The starting design was a 72-residue minibinder with three helices, modelled against phosphoribosyl-AMP cyclohydrolase 2 from Pseudomonas fluorescens.

Target sequence: MIRRPPLSLLDLEAAPLGSRWALTAVLDALPWNSDGLIAAIAQQHDSGEVLMLAWMNRQALGETLASGQACYWSRSRRCLWRKGESSGHRQRLIEARLDCDGDAVLLLVDQQGPACHTGRPNCFYNAIRDGAVEVISSPLKDSRHDS

Starting binder: GDPGEDPEVVEQAIAEADAYYADLARRLSLEPARLYLAIVEAEPEPDSAQERIQYRAVLRQLRARIAELEAQ

In silico complex, binder last:
Amino acid sequence: MIRRPPLSLLDLEAAPLGSRWALTAVLDALPWNSDGLIAAIAQQHDSGEVLMLAWMNRQALGETLASGQACYWSRSRRCLWRKGESSGHRQRLIEARLDCDGDAVLLLVDQQGPACHTGRPNCFYNAIRDGAVEVISSPLKDSRHDS
Amino acid sequence: GDPGEDPEVVEQAIAEADAYYADLARRLSLEPARLYLAIVEAEPEPDSAQERIQYRAVLRQLRARIAELEAQ
Repeated sequence: MIRRPPLSLLDLEAAPLGSRWALTAVLDALPWNSDGLIAAIAQQHDSGEVLMLAWMNRQALGETLASGQACYWSRSRRCLWRKGESSGHRQRLIEARLDCDGDAVLLLVDQQGPACHTGRPNCFYNAIRDGAVEVISSPLKDSRHDS
Repeated sequence: GDPGEDPEVVEQAIAEADAYYADLARRLSLEPARLYLAIVEAEPEPDSAQERIQYRAVLRQLRARIAELEAQ
């Protein structure tokens, strides 16, 4: 006998303000894609700047929540990607929020330095304008010359 | 050669994963460690040898840390 049906995101949709739900039960209900992933959007917590889009599997989300530092899943390398581990441009987690359908997570972060591997502040530097793609930002100038 | 077949590469990968998760777990208090463990335990062991190394290491190190913290 099942004592209650499995949690559905529709239950949260109907829930009153301030309702609390067990994290692991919600994670079990998420529509992880066929590779076990959901999209992850990083946003600078104070300015609201959207920094990047990446992917998380369940473990990446778990490590992010436990450590307080953003950890993604690299689809190409098929391994965890601890953002800024080499460069120092880490993303300290302020808060994580699931979208209403649970297929994406928003990370409010305190981004250290540029978020993009190109050295740009964010990864959305190719704007679609007037029938073309326009580059709208440059890498932040590396003023660290050994002079 | 294939990293999954070279015993020396596999042994190094295991040691590196254990070292990483031991260090991460050392920085966790009890509730974050329990949360991370609960999240990982909910999934079956991966099929890939490389992913399995990571999976086993995180479980091993979180369980050890939790046991240590519970004994204090």

The binder's second helix laid Tyr36 and Ile39 against the target helix running from Arg58 to Ser67. From its first helix, Tyr20 and Tyr21 reached a polar patch of target Gln59, Glu63 and Arg82, while Glu51 in its third helix rested on target Trp73.

All structures and effects on binding were computed, and none was measured. Each mutant was compared with the reference, the best design up to that point.

## Mutant 1: position 36

With leucine in place of Tyr36, predicted affinity was lower. Leucine still lay against target Gly62, Glu63 and Ala66 but lacked the tyrosine's hydrogen bonds to Gln59 and Glu63. Either those bonds or the broad ring could have mattered.

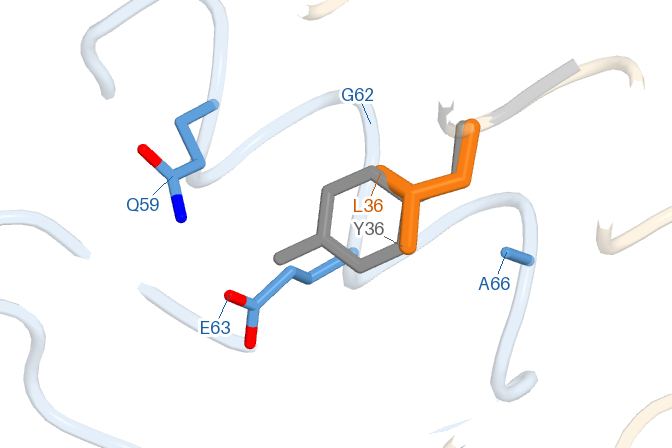
Leucine (orange) in place of Tyr36 (gray), with target Gln59, Gly62, Glu63 and Ala66 (blue). Throughout, dashed lines are the polar contacts of just the one model drawn; the description keeps to bonds found in a majority of the models.

## Mutant 2: position 36

Arginine in place of Tyr36 gave a far poorer predicted binder. It could not be placed reliably on the target. A flexible, charged side chain probably suited the small, nonpolar surface of target Gly62 and Ala66 badly.

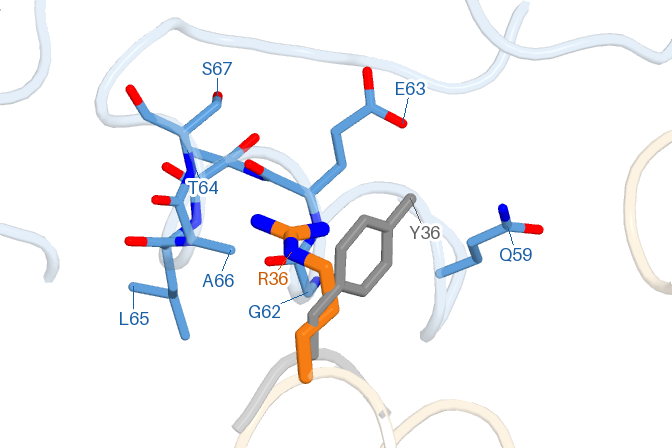
Arginine in place of Tyr36, laid onto the earlier design's pose, with target Gln59 and Gly62 through Ser67.

## Mutant 3: positions 20 and 24

Glycine in place of Tyr20, together with histidine in place of Leu24, had a negative predicted effect. Glycine gave up the tyrosine's hydrogen bonds and packing with target Glu63 and Arg82. Histidine hydrogen-bonded to Arg82 but lost the leucine's contact with Glu63. Glycine may also have loosened the first helix, though the two edits could not be separated.

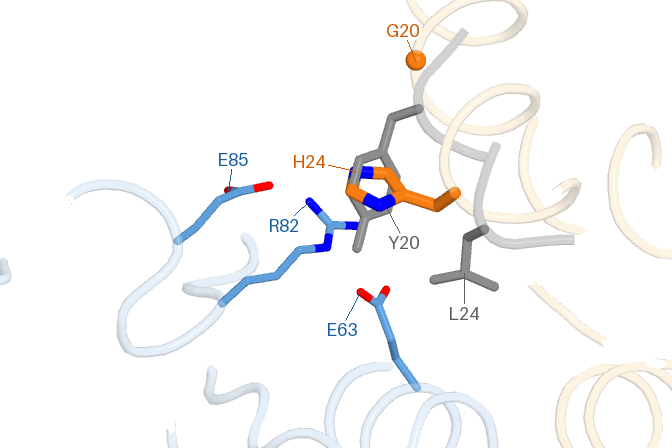
Glycine in place of Tyr20 and histidine in place of Leu24, near target Glu63 and Arg82.

## Mutant 4: position 39

Predicted affinity was far lower with alanine in place of Ile39. No dependable binding arrangement emerged. Isoleucine had sat among target Leu27, Arg58 and Gly62, and a methyl group was probably too small to fill that space.

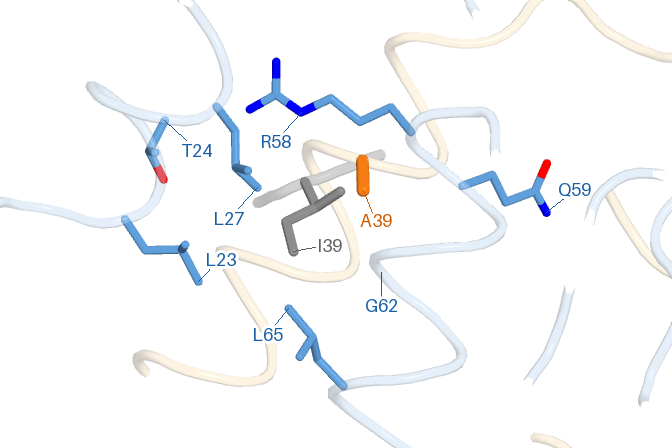
Alanine in place of Ile39, with target Leu23, Leu27, Arg58 and Gly62.

## Mutant 5: positions 20 and 35

Tryptophan in place of both Tyr20 and Leu35 made a poorer predicted binder. Binder Trp20 lay against target Arg82 without the tyrosine's hydrogen bonds, while binder Trp35 reached beyond target Leu23 to Leu65 and Ala66. The added nonpolar contact may not have repaid the lost bonds, but either edit could have been responsible.

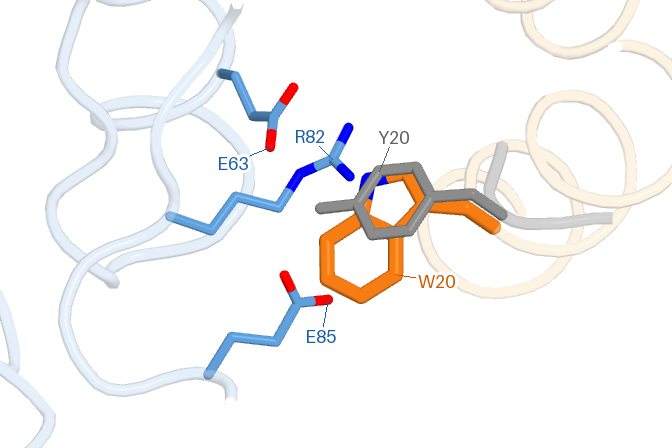
Tryptophan in place of Tyr20, beside target Glu63, Arg82 and Glu85.

## Mutant 6: positions 36 and 42

With phenylalanine in place of Tyr36 and glycine in place of Ala42, predicted affinity was higher, and this mutant became the reference. Phenylalanine kept a ring over target Gly62, Glu63 and Ala66. The hydroxyl's hydrogen bonds disappeared, but binder Tyr21 gained one to Glu63. Position 42 only grazed the target before and after.

The leucine mutant had gained the same Tyr21 bond yet fared worse, suggesting that the ring mattered more than the hydroxyl. Still, neither of the present edits was tested alone.

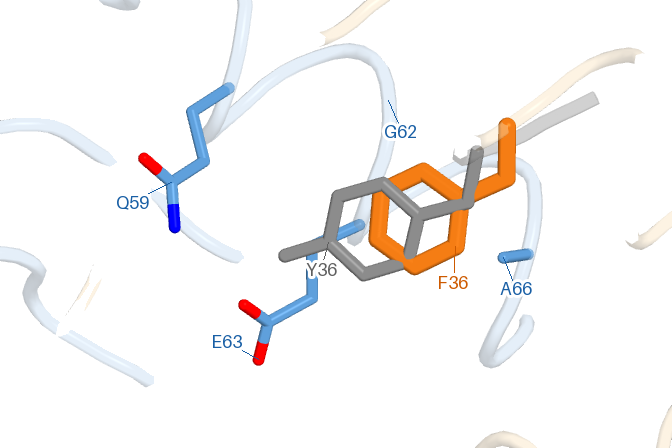
Phenylalanine in place of Tyr36, with target Gln59, Gly62, Glu63 and Ala66.

## Mutant 7: position 51

Valine in place of Glu51 left predicted affinity about the same and was not kept. Contact with target Trp73 persisted, while a salt bridge to target Arg78 was lost, as were binder Gln54's contacts with target Gln59 and Leu80. The charge pair apparently contributed little overall.

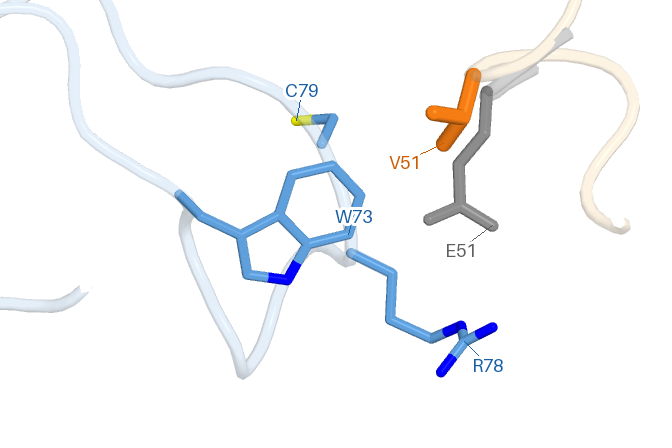
Valine in place of Glu51, near target Trp73, Arg78 and Cys79.

## Mutant 8: position 39

For valine in place of Ile39, the predicted effect was roughly neutral, so isoleucine stayed. Valine preserved the contacts with target Leu27, Arg58 and Gly62, including the backbone hydrogen bond to Arg58. Unlike alanine, this branched side chain seemed large enough for the site.

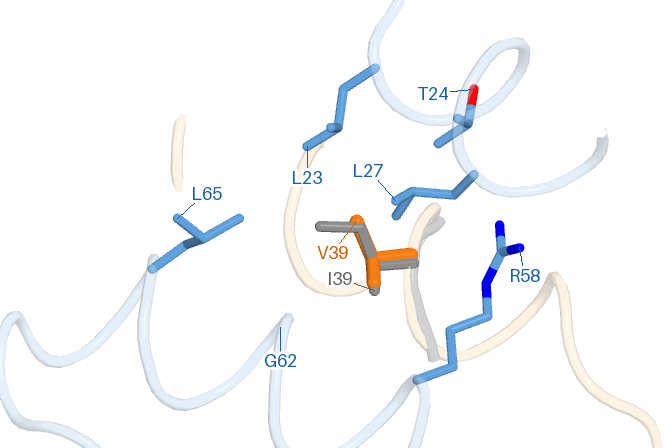
Valine in place of Ile39, among target Leu27, Arg58 and Gly62.

## Mutant 9: position 21

Arginine in place of Tyr21 had a strongly negative predicted effect. The tyrosine had hydrogen-bonded to target Gln59, Glu63 and Arg82, whereas the mutant's placement was too uncertain to assign contacts. Losing that network and bringing a positive charge toward Arg82 were both plausible causes.

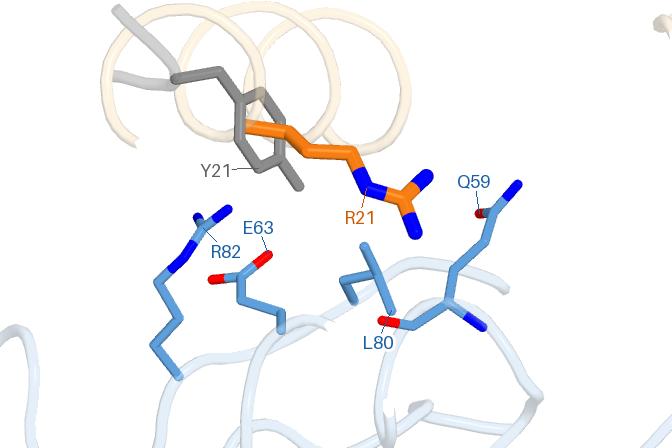
Arginine in place of Tyr21, with target Gln59, Glu63, Leu80 and Arg82.

## Mutant 10: position 43

Methionine in place of Glu43 produced a better predicted binder, which became the reference. In the loop after the second helix, glutamate had touched target Arg58 and hydrogen-bonded to the backbone of Gln59. Methionine lost that bond but lay against both residues. An uncharged, flexible chain may have covered this surface without the cost of stripping water from a carboxylate.

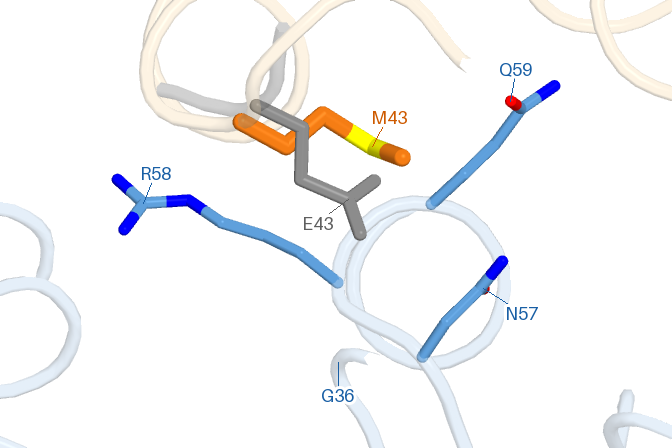
Methionine in place of Glu43, beside target Asn57, Arg58 and Gln59.

## Mutant 11: position 35

With valine in place of Leu35, predicted affinity was essentially unchanged, and the reference stood. The shorter side chain hardly reached target Leu23, suggesting that the leucine's contact there was dispensable.

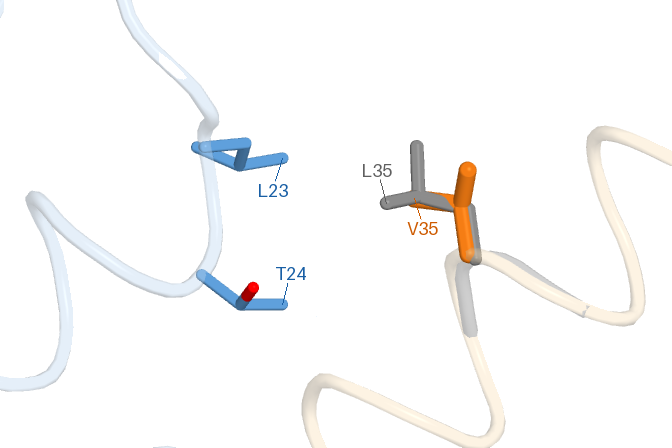
Valine in place of Leu35, near target Leu23 and Thr24.

## Mutant 12: positions 38 and 58

Glutamine in place of Ala38 and histidine in place of Val58 together gave a much poorer predicted binder. Binder Ala38 had skirted target Thr24 and Arg58, and binder Val58 had rested on target Gln59. Larger polar groups may have crowded the interface, but the modelled complex was too uncertain to show this or to single out either edit.

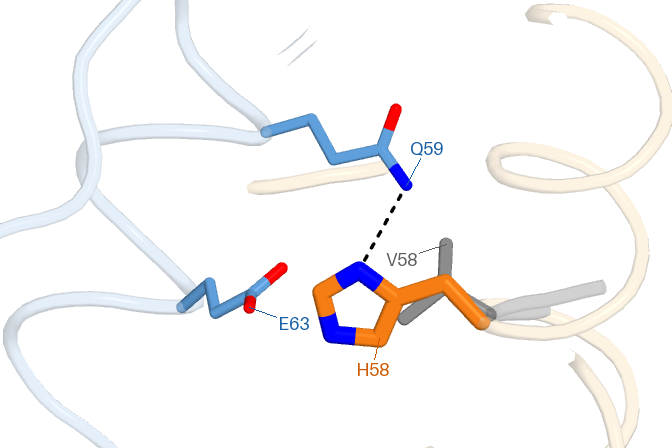
Histidine in place of binder Val58, with target Gln59 and Glu63.

## Mutant 13: positions 21 and 51

When arginine in place of Tyr21 was combined with leucine in place of Glu51, predicted affinity was far lower. Binder Arg21 lost the tyrosine's hydrogen bonds and sat near the like charge of target Arg82. Binder Leu51 only brushed target Trp73 and Arg78. Since the arginine edit had been very damaging alone, it was the likelier cause.

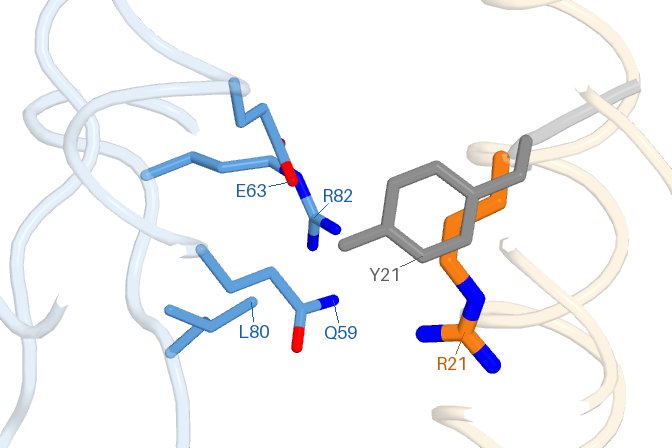
Arginine in place of Tyr21, near target Gln59, Glu63 and Arg82.

## Mutant 14: position 20

The predicted effect of glutamine in place of Tyr20 was strongly negative. Tyrosine had both lain against and hydrogen-bonded to target Glu63 and Arg82, while glutamine kept only a glancing contact with Arg82. Polarity alone seemed a poor substitute for the ring's reach and flat surface.

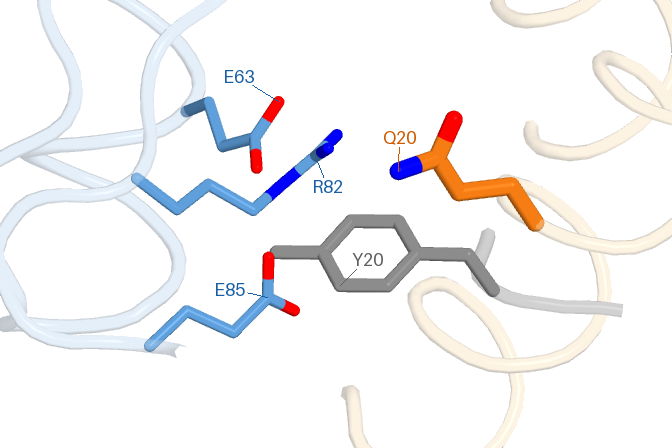
Glutamine in place of Tyr20, with target Glu63, Arg82 and Glu85.

## Mutant 15: position 36

Asparagine in place of Phe36 made a far poorer predicted binder. Its position on the target was unresolved. A small polar amide probably could not replace the ring's cover over target Gly62, Glu63 and Ala66.

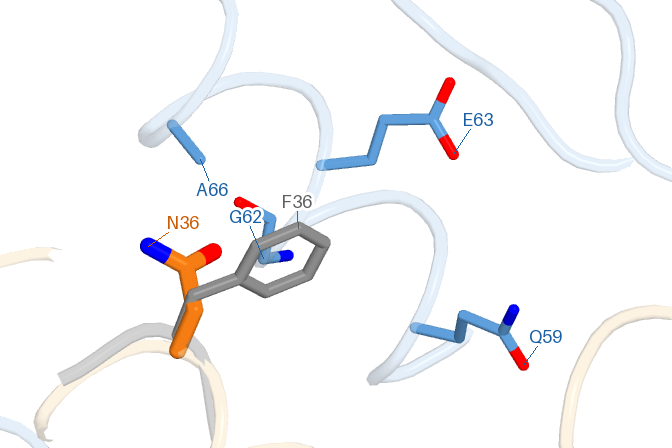
Asparagine in place of Phe36, laid onto the earlier design's pose, with target Gly62, Glu63 and Ala66.

## Mutant 16: position 51

Glycine in place of Glu51 had a positive predicted effect, and this mutant became the reference. Position 51 lost most of its contact with target Trp73, but binder Ile39, Val40 and Met43 gained contacts with target Arg58, Gln59 and Asn57, respectively. Removing the side chain may have let the binder settle in a way that valine had not allowed.

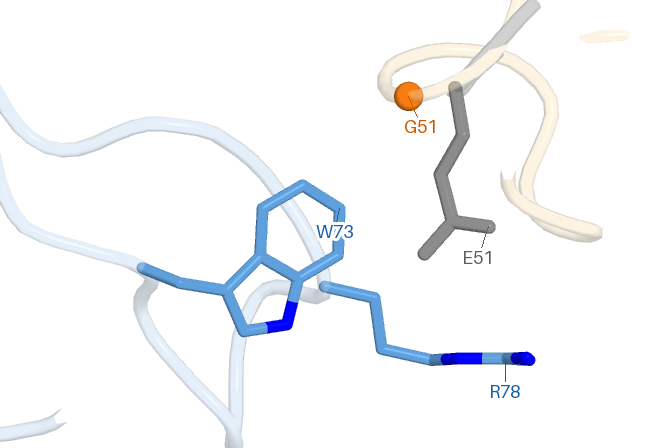
Glycine in place of Glu51, beside target Trp73 and Arg78.

## Mutant 17: position 35

Alanine in place of Leu35 gave a comparable predicted binder and was not carried forward. Alanine made no consistent contact, while binder Ile39 picked up target Leu23. As with valine, shortening this side chain appeared to cost little.

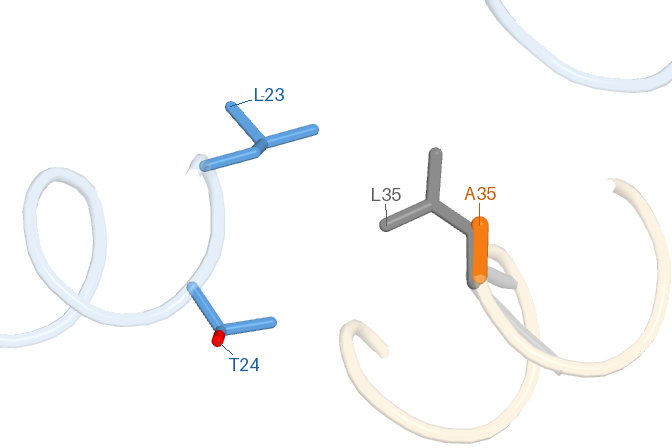
Alanine in place of Leu35, with target Leu23 and Thr24.

## Mutant 18: position 20

With phenylalanine in place of Tyr20, predicted affinity stayed about level, and tyrosine was retained. The ring still lay against target Glu63 and Arg82, without the hydrogen bond to Glu63. This suggested that the fit of the ring, more than its hydroxyl, was what the earlier replacements had lacked.

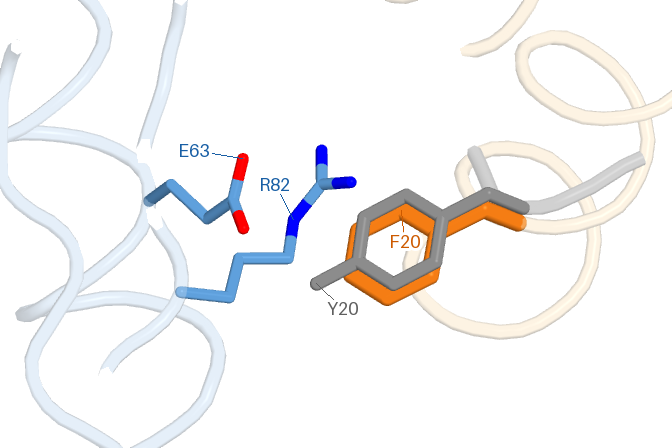
Phenylalanine in place of Tyr20, beside target Glu63 and Arg82.

## The final design

Mutant 16 was the best overall, with far higher predicted affinity than the start and a confidently modelled interface. It carried phenylalanine in place of Tyr36, glycine in place of Ala42, methionine in place of Glu43 and glycine in place of Glu51.

Final binder: GDPGEDPEVVEQAIAEADAYYADLARRLSLEPARLFLAIVEGMPEPDSAQGRIQYRAVLRQLRARIAELEAQ

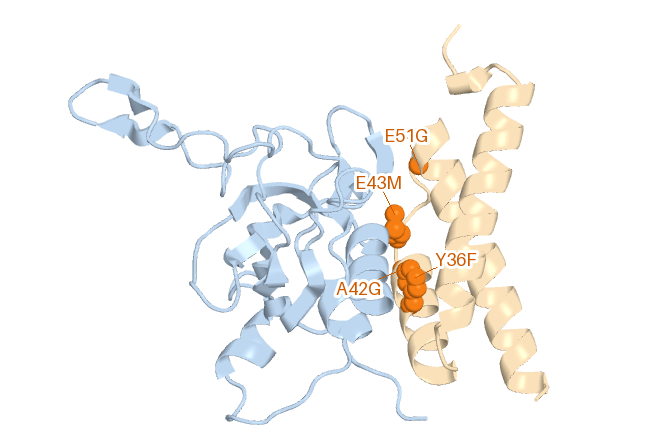
The final complex, with the target pale blue, the binder pale orange and side chains that differ from the start as orange spheres.

The predictions favored an interface carried by binder positions 20, 21, 36 and 39. Position 36 called for an aromatic ring over target Gly62 and Ala66, and position 39 for isoleucine or valine beside target Leu27. Tyrosine or phenylalanine at 20 covered target Glu63 and Arg82, while tyrosine at 21 hydrogen-bonded to both and to Gln59. Around this core, methionine at 43 and glycine at 51 helped, and position 35 tolerated smaller side chains.

The predictions disfavored giving up the ring at 20 or 36, shrinking 39 to alanine, and placing arginine at 21 near target Arg82. They also went against paired tryptophans at 20 and 35, and larger polar residues introduced together at binder positions 38 and 58.